The target is a helix-turn-helix transcriptional regulator from the Terrabacteria group, possibly a single domain of it: MHYGQVIKAKRQAQSLSSQKLADILGINRSALCLYETGKRNVSKNHAKIMENYINGRYDIAIRDMLLSNLRKKYEHLTGRKGLEFWE

The starting binder is a 126-residue nanobody: QVQLVESGGGLVQAGDSLRLSCAASGRTASILTMGWFRQALGKEREFVAVIFWGSGSTYYTDSVKGRFTISRDNAKNTVYLQMNSLKPEDTAVYYCARVLFADADRPPDDDDADYWGQGTQVTVSS

Backbone model:
Amino acid sequence: MHYGQVIKAKRQAQSLSSQKLADILGINRSALCLYETGKRNVSKNHAKIMENYINGRYDIAIRDMLLSNLRKKYEHLTGRKGLEFWE
Amino acid sequence: QVQLVESGGGLVQAGDSLRLSCAASGRTASILTMGWFRQALGKEREFVAVIFWGSGSTYYTDSVKGRFTISRDNAKNTVYLQMNSLKPEDTAVYYCARVLFADADRPPDDDDADYWGQGTQVTVSS
Repeated sequence: MHYGQVIKAKRQAQSLSSQKLADILGINRSALCLYETGKRNVSKNHAKIMENYINGRYDIAIRDMLLSNLRKKYEHLTGRKGLEFWE
Repeated sequence: QVQLVESGGGLVQAGDSLRLSCAASGRTASILTMGWFRQALGKEREFVAVIFWGSGSTYYTDSVKGRFTISRDNAKNTVYLQMNSLKPEDTAVYYCARVLFADADRPPDDDDADYWGQGTQVTVSS
């Protein structure tokens, strides 16, 4: 299994679109897609950030964003204050 | 992709307060966490404070706990550092950074940030 397959599997497990992950990582979606399919080797400029993503170094920050978005959606749909999702 | 501009630095006396601002522009959707680092003359750049953009949870290096407060205004894409009870040891260039990694149990380092401002000088005289 090459690095691109690991990246795609993780992104899908986190329910992130390719565009959302590309935005988070600060890279073009097309570059991310080529990395995920193995059609392009990860460039030196992107290697550190992709490695950090795979190694889970961004997972807390991604979870914070996803929970914050869910809390805002809950508050919008129900009119009630959401719960604090982490401590 | 993200541009960061710090402001608010200056010369103050020990015991004074100062507020730094960092305005973010560009691909601001990539902001998950933002932080402040500082570099004193002849020393390595060190972590000061970080804030999670979603929750507003914050973490600080031990030497500034209780004196510094990081905050954000999501509508303005701006992060602030309120620095109270300043000491000469706080003299440094202060950098705003986008932090792609923040662990509550381990402070961020330079490798966890990929966009940096140009820095703003804070000088605290005794």

The site takes in the target's helical residues Q19, K20, A22 to I24, N52, R57, Y58, I60 to I62, D64, M65 and S68, along with loop residues G26 to N28. Both chains are numbered sequentially, so nanobody positions follow no antibody scheme. Every structure and outcome here comes from prediction, and no binding has been measured.

Each design mutates the baseline, the best nanobody so far. At first this is the starting sequence, which the prediction cannot place reliably on the target.

## Design 1

Problem: What does D114→T, late in the nanobody's CDR3, do to binding?

Solution: It is predicted to impair binding. Threonine removes a negative charge, but neither version has a dependable position on the target, so contacts cannot explain the result.

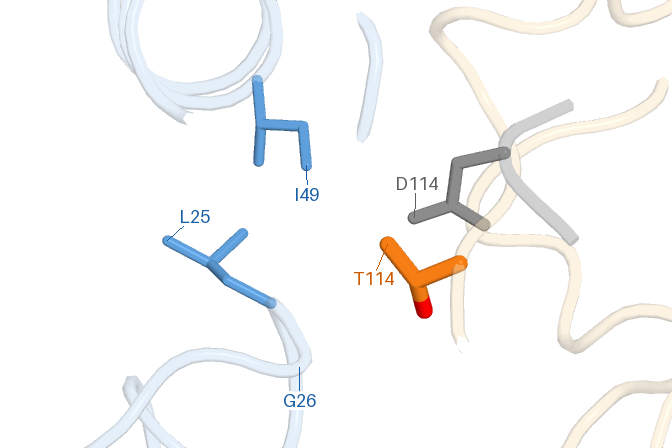
D114→T is shown with target L25, G26 and I49, with the old side chain in gray, the new one in orange and target residues in blue. In every panel, a dashed line is a polar contact in that particular model; only those that persist from model to model count as bonds in the text.

## Design 2

Problem: How does the nanobody fare with L32→Y in CDR1 and S55→T in CDR2?

Solution: The pair comes out behind in the prediction. Both side chains grow, one gaining an aromatic ring and the other a methyl group. The placement stays uncertain, and this design cannot separate their effects.

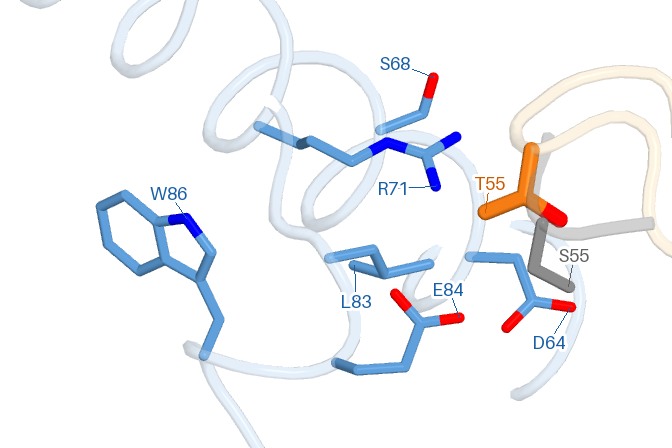
S55→T is shown with target residues including D64, S68 and R71.

## Design 3

Problem: What follows from L100→D in CDR3?

Solution: Binding is predicted to suffer. A hydrophobic side chain gives way to a short, charged one that is costly to bury. That may matter, though there is no trustworthy interface in which to check it.

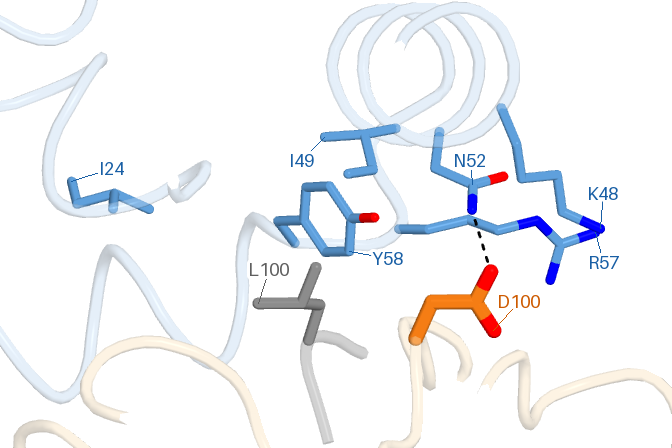
L100→D is shown with target residues including I24, R57 and Y58.

## Design 4

Problem: What happens when S30→D in CDR1 is combined with D103→L in CDR3?

Solution: This design falls behind the baseline in the prediction. One loop gains an acidic group while the other loses one. With the complex still unsettled, neither change can be tied to a contact.

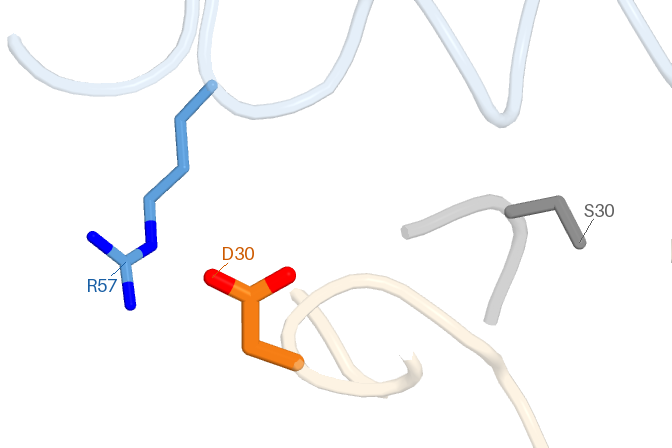
S30→D is shown with target R57, with the old binder laid onto the new pose.

## Design 5

Problem: How does G54→L in CDR2 affect the nanobody?

Solution: The mutation is predicted to impair binding. Leucine adds bulk and restricts a backbone that glycine leaves flexible. Either could be responsible, but the docking is too uncertain to tell.

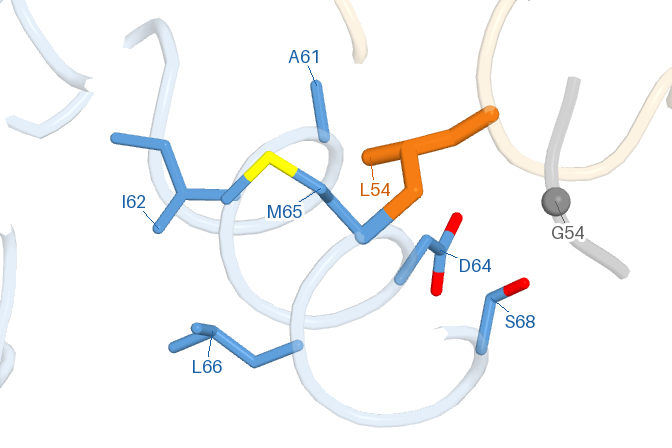
G54→L is shown with target residues including D64, M65 and S68.

## Design 6

Problem: What is the effect of F101→W in CDR3?

Solution: Predicted binding is about the same. One aromatic side chain replaces another, and the larger ring still leaves the nanobody without a defined position. The starting sequence remains the baseline.

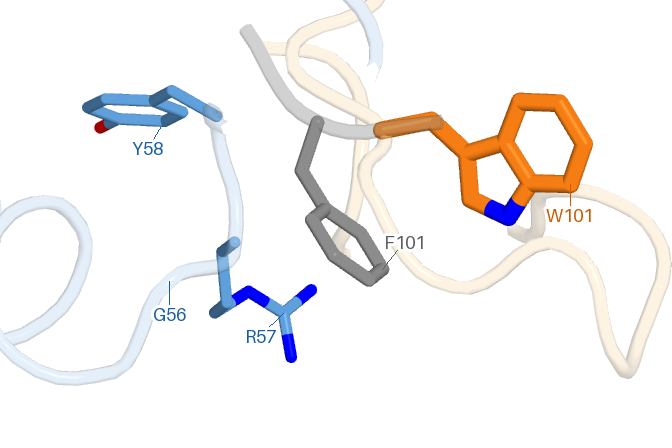
F101→W is shown with target G56, R57 and Y58.

## Design 7

Problem: What does L32→Y in CDR1 do on its own?

Solution: It comes out behind in the prediction. Tyrosine here is therefore unfavorable even without S55→T, and may account for the result of design 2. No reliable contacts are available to show why.

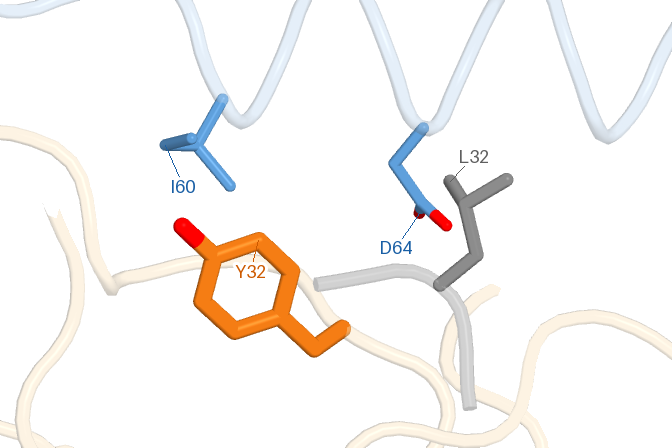
L32→Y is shown with target I60 and D64, with the old binder laid onto the new pose.

## Design 8

Problem: How do L100→I and F101→Y, neighbors in CDR3, act together?

Solution: They are predicted to improve binding, and both enter the baseline. The nanobody now takes up a well-defined position, with its I100 against target Y58 and its Y101 against target R57.

Isoleucine offers a branched hydrophobic surface to the target's ring, while tyrosine can lie along an arginine side chain. Both pairings make chemical sense, but the mutations arrive together and neither can take the credit alone.

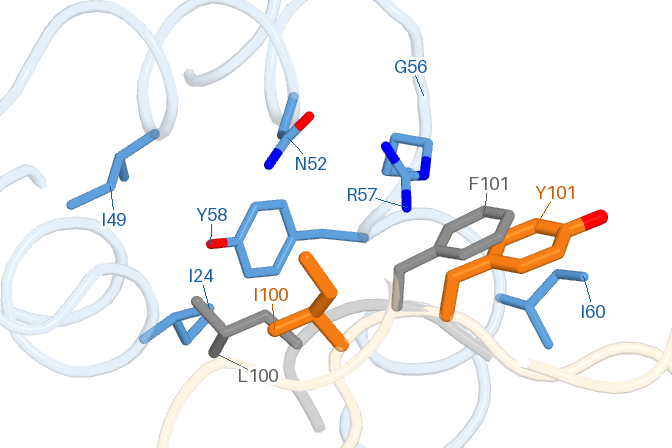
L100→I and F101→Y are shown with target residues including R57, Y58 and I60.

## Design 9

Problem: What comes of L32→R in CDR1?

Solution: It is predicted to impair binding severely. In the baseline, the nanobody's L32 nestles among target I24, A61, I62 and M65, a hydrophobic patch. With arginine, the defined placement disappears. A long, charged side chain is probably a poor match for a surface that offers nothing to balance its charge.

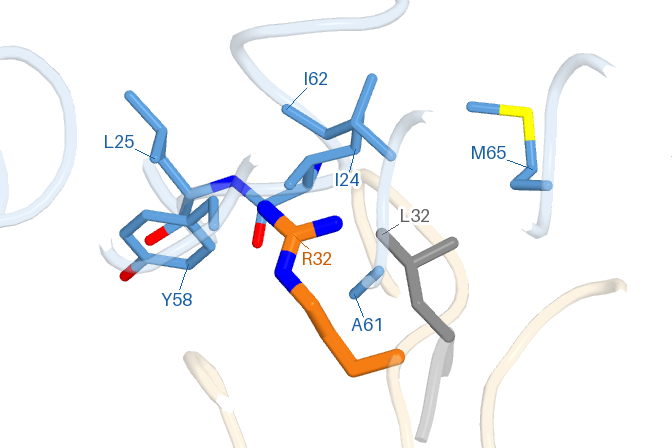
L32→R is shown with target residues including I24, A61, I62 and M65, with the variant laid onto the earlier design's pose.

## Design 10

Problem: How does the prediction respond to F52→H in CDR2?

Solution: The design comes out behind. The nanobody's F52 rests against target I60, A61 and D64, whereas the histidine version cannot be placed with confidence. The smaller, more polar ring probably covers the nonpolar I60 and A61 less well.

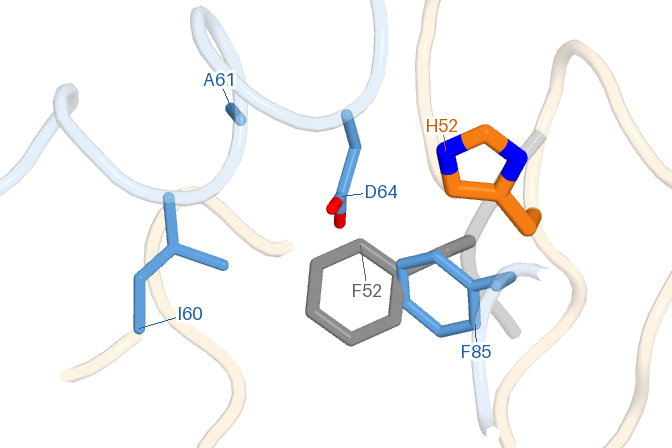
F52→H is shown with target I60, A61, D64 and F85.

## Design 11

Problem: What does S30→D in CDR1 do as a single mutation to this baseline?

Solution: Aspartate is predicted to impair binding. The original serine lies against target I24, and replacing it leaves the complex uncertain. A likely reason is that the new negative charge would sit beside both the hydrophobic I24 and the target's acidic D23.

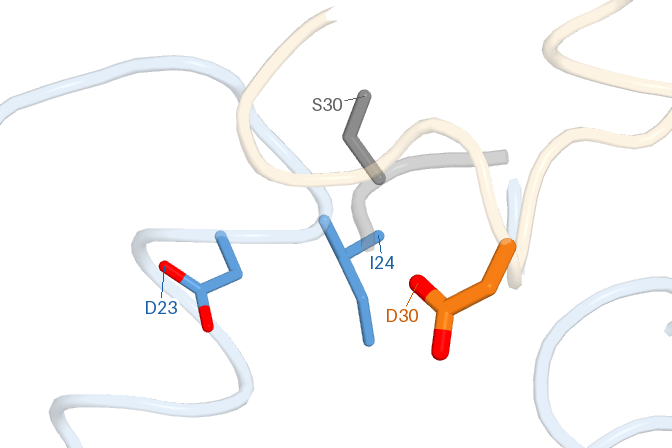
S30→D is shown with target D23 and I24, with the variant laid onto the earlier design's pose.

## Design 12

Problem: Where does L32→V in CDR1 leave the nanobody?

Solution: It ends up behind in the prediction. Valine is hydrophobic too, yet the stable arrangement around target I24, A61, I62 and M65 is lost. It may be too short to fill the patch. Taken with the tyrosine and arginine results, this suggests that size and shape matter as well as hydrophobicity.

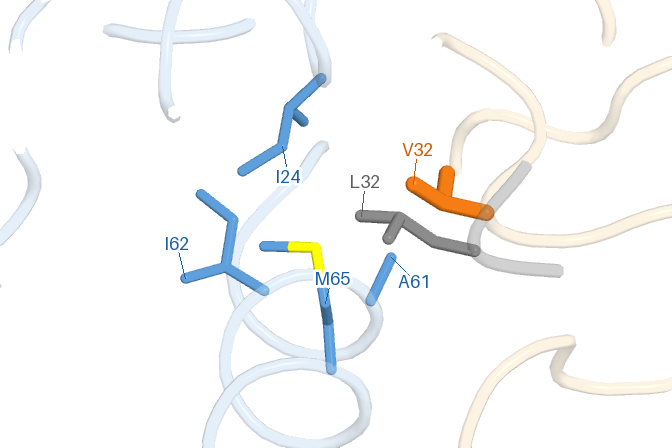
L32→V is shown with target I24, A61, I62 and M65.

## Design 13

Problem: What is the result of S30→G in CDR1?

Solution: Glycine comes out ahead in the prediction and joins the baseline. Where serine rests on target I24, glycine only grazes D23 and I24. Elsewhere, the nanobody's Q1 settles against target G26 and hydrogen-bonds to its backbone.

Dropping the side chain may let the loop sit more comfortably on this helix. That reading also fits the poor showing of the larger, charged aspartate.

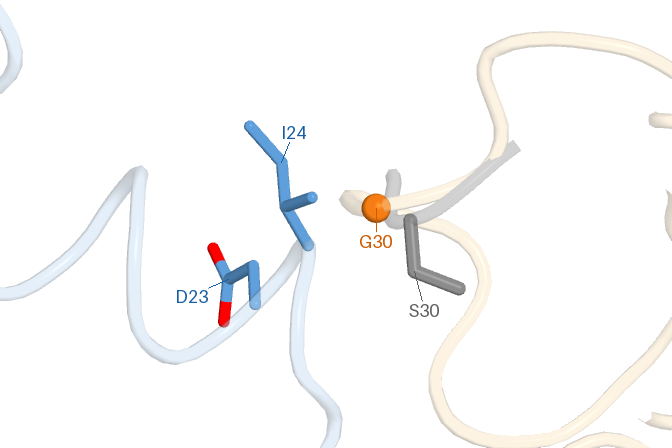
S30→G is shown with target D23 and I24.

## Design 14

Problem: What does D112→S in CDR3 change?

Solution: The prediction is about level, so the baseline keeps D112. The aspartate forms a salt bridge with target R57, which serine merely brushes, and the nanobody's Q1 also loses its hold on target G26. Meanwhile, the nanobody's Y101 gains contact with target I60, and its A102 with target R57. These gains may offset the losses, and the salt bridge appears dispensable.

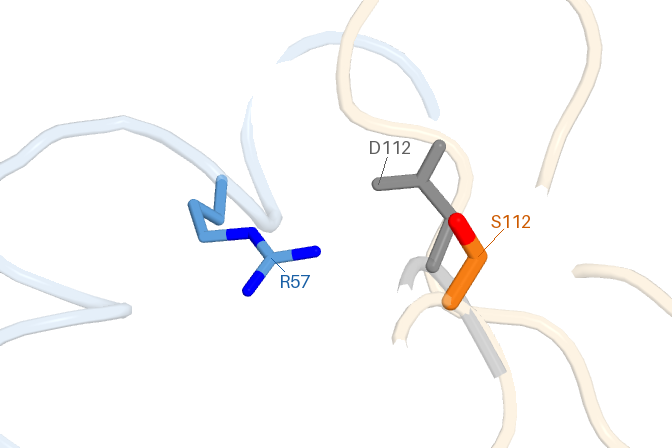
D112→S is shown with target R57.

## Design 15

Problem: How do L32→E in CDR1 and W53→K in CDR2 fare as a pair?

Solution: They come out far behind in the prediction, and the nanobody no longer docks reliably. Its L32 normally fills the patch of target I24, A61, I62 and M65, while its W53 makes only glancing contact with target D64. Putting a charge into the hydrophobic patch is the likelier cause, given L32→R, but the lysine's share is unknown.

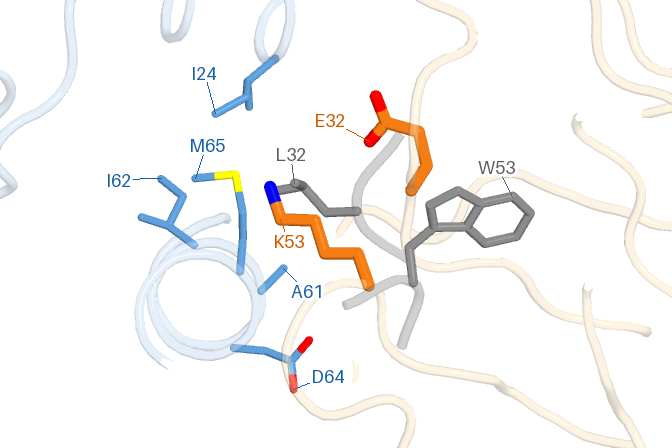
L32→E and W53→K are shown with target I24, A61, I62, D64 and M65, with the variant laid onto the earlier design's pose.

## Design 16

Problem: What happens with S57→R in the nanobody's CDR2?

Solution: This mutation is predicted to improve binding and is carried forward. Serine has no lasting contact with the target, while arginine reaches just far enough to skim target I60 and D64. The nanobody also loses the contacts of Q1 with target G26, and the backbone hydrogen bond from G54 to target D64.

A positive charge near the acidic D64 may help, but no salt bridge appears, and the contacts do not fully explain the gain.

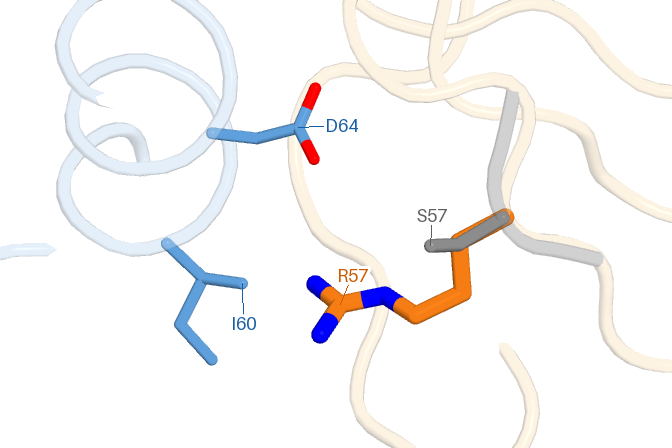
The nanobody's S57→R is shown with target I60 and D64.

## Design 17

Problem: What is the combined effect of G54→A in CDR2 and Y101→S in CDR3?

Solution: Predicted binding is essentially unchanged, and neither mutation is kept. Position 54 trades a backbone hydrogen bond to target S68 for contact with target M65. At position 101, tyrosine lies against target R57 and I60, while serine keeps only a light touch on R57. The changes could offset each other, or each could matter little.

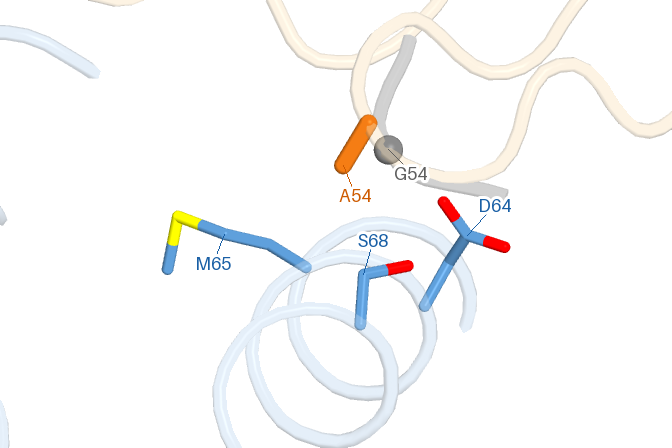
G54→A is shown with target D64, M65 and S68.

## Design 18

Problem: How does T33→I in CDR1 compare with the baseline?

Solution: Isoleucine comes out ahead in the prediction and is adopted. Threonine scarcely reaches target A61, but isoleucine sits firmly against it. Replacing a hydroxyl with more hydrocarbon plausibly suits this nonpolar spot. The gain comes even though the nanobody's F52 loses contact with target A61, and its Y101 with target R57.

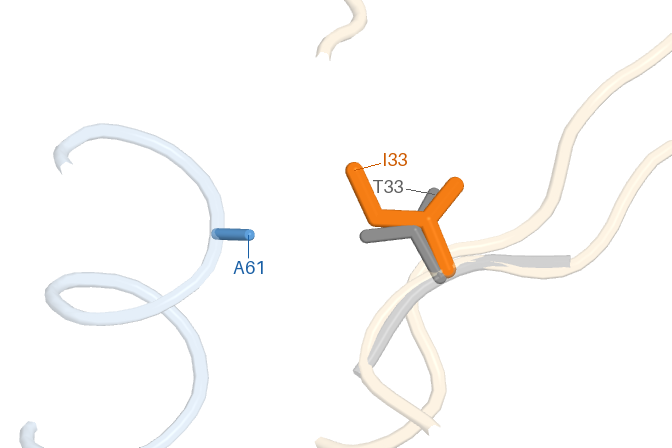
T33→I is shown with target A61.

## Design 19

Problem: What do R27→L and I33→N, both in CDR1, do together?

Solution: They are predicted to impair binding greatly, and the complex loses its defined arrangement. In the baseline, the nanobody's R27 forms a salt bridge with target D23 and hydrogen-bonds to the backbone of target A22 and I27. Leucine's side chain can do neither. Asparagine, in turn, puts a polar group where I33 covers target A61. Both changes look costly, but their shares cannot be separated.

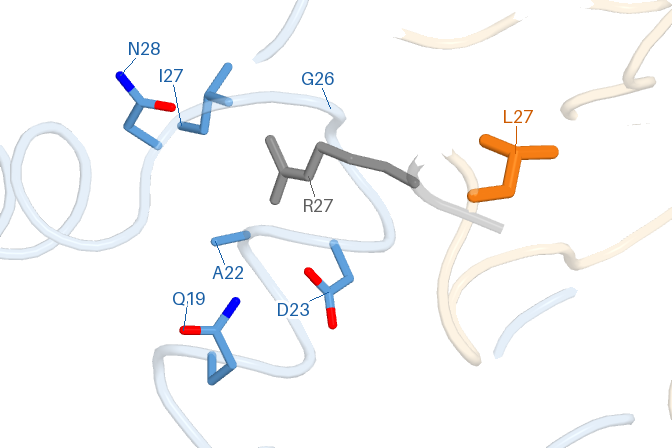
R27→L is shown with target residues including A22, D23 and I27, with the variant laid onto the earlier design's pose.

## What the target asks of a binder

Design 18 is the best overall, carrying S30→G, T33→I, S57→R, L100→I and F101→Y. It comes out far ahead of the start in the prediction, with a confidently modelled interface.

Its sequence is: QVQLVESGGGLVQAGDSLRLSCAASGRTAGILIMGWFRQALGKEREFVAVIFWGSGRTYYTDSVKGRFTISRDNAKNTVYLQMNSLKPEDTAVYYCARVIYADADRPPDDDDADYWGQGTQVTVSS

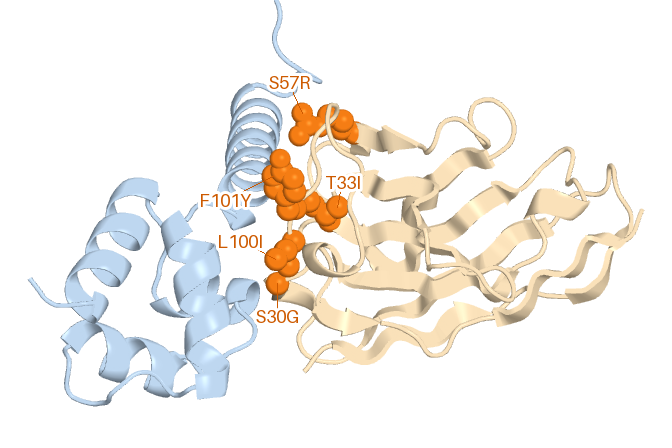
The whole final complex is shown with the target in pale blue, the binder in pale orange and the side chains that differ from the start as orange spheres.

The predictions favor a closely fitted hydrophobic center. Leucine at nanobody position 32 suits the patch of target I24, A61, I62 and M65, and isoleucine at 33 covers target A61. Phenylalanine at 52 lies on target I60 and D64. In CDR3, I100 meets target Y58 and Y101 meets target I60, although these two are favored only as a pair and the tyrosine may be replaceable.

Polar contacts surround this center. The nanobody's R27 engages target D23 and nearby backbone, while its R98 hydrogen-bonds to the backbone of target I24. Its G54 and S55 hydrogen-bond to target S68 and D64, respectively. Its D111 and D112 engage target R57, though the D112 salt bridge can be lost at little predicted cost. Glycine is favored at nanobody position 30, and arginine at 57.

The predictions argue against a charged, shorter or aromatic residue at nanobody position 32, histidine at 52 and aspartate at 30. They also disfavor giving up the arginine at 27 and the hydrophobic side chain at 33 together.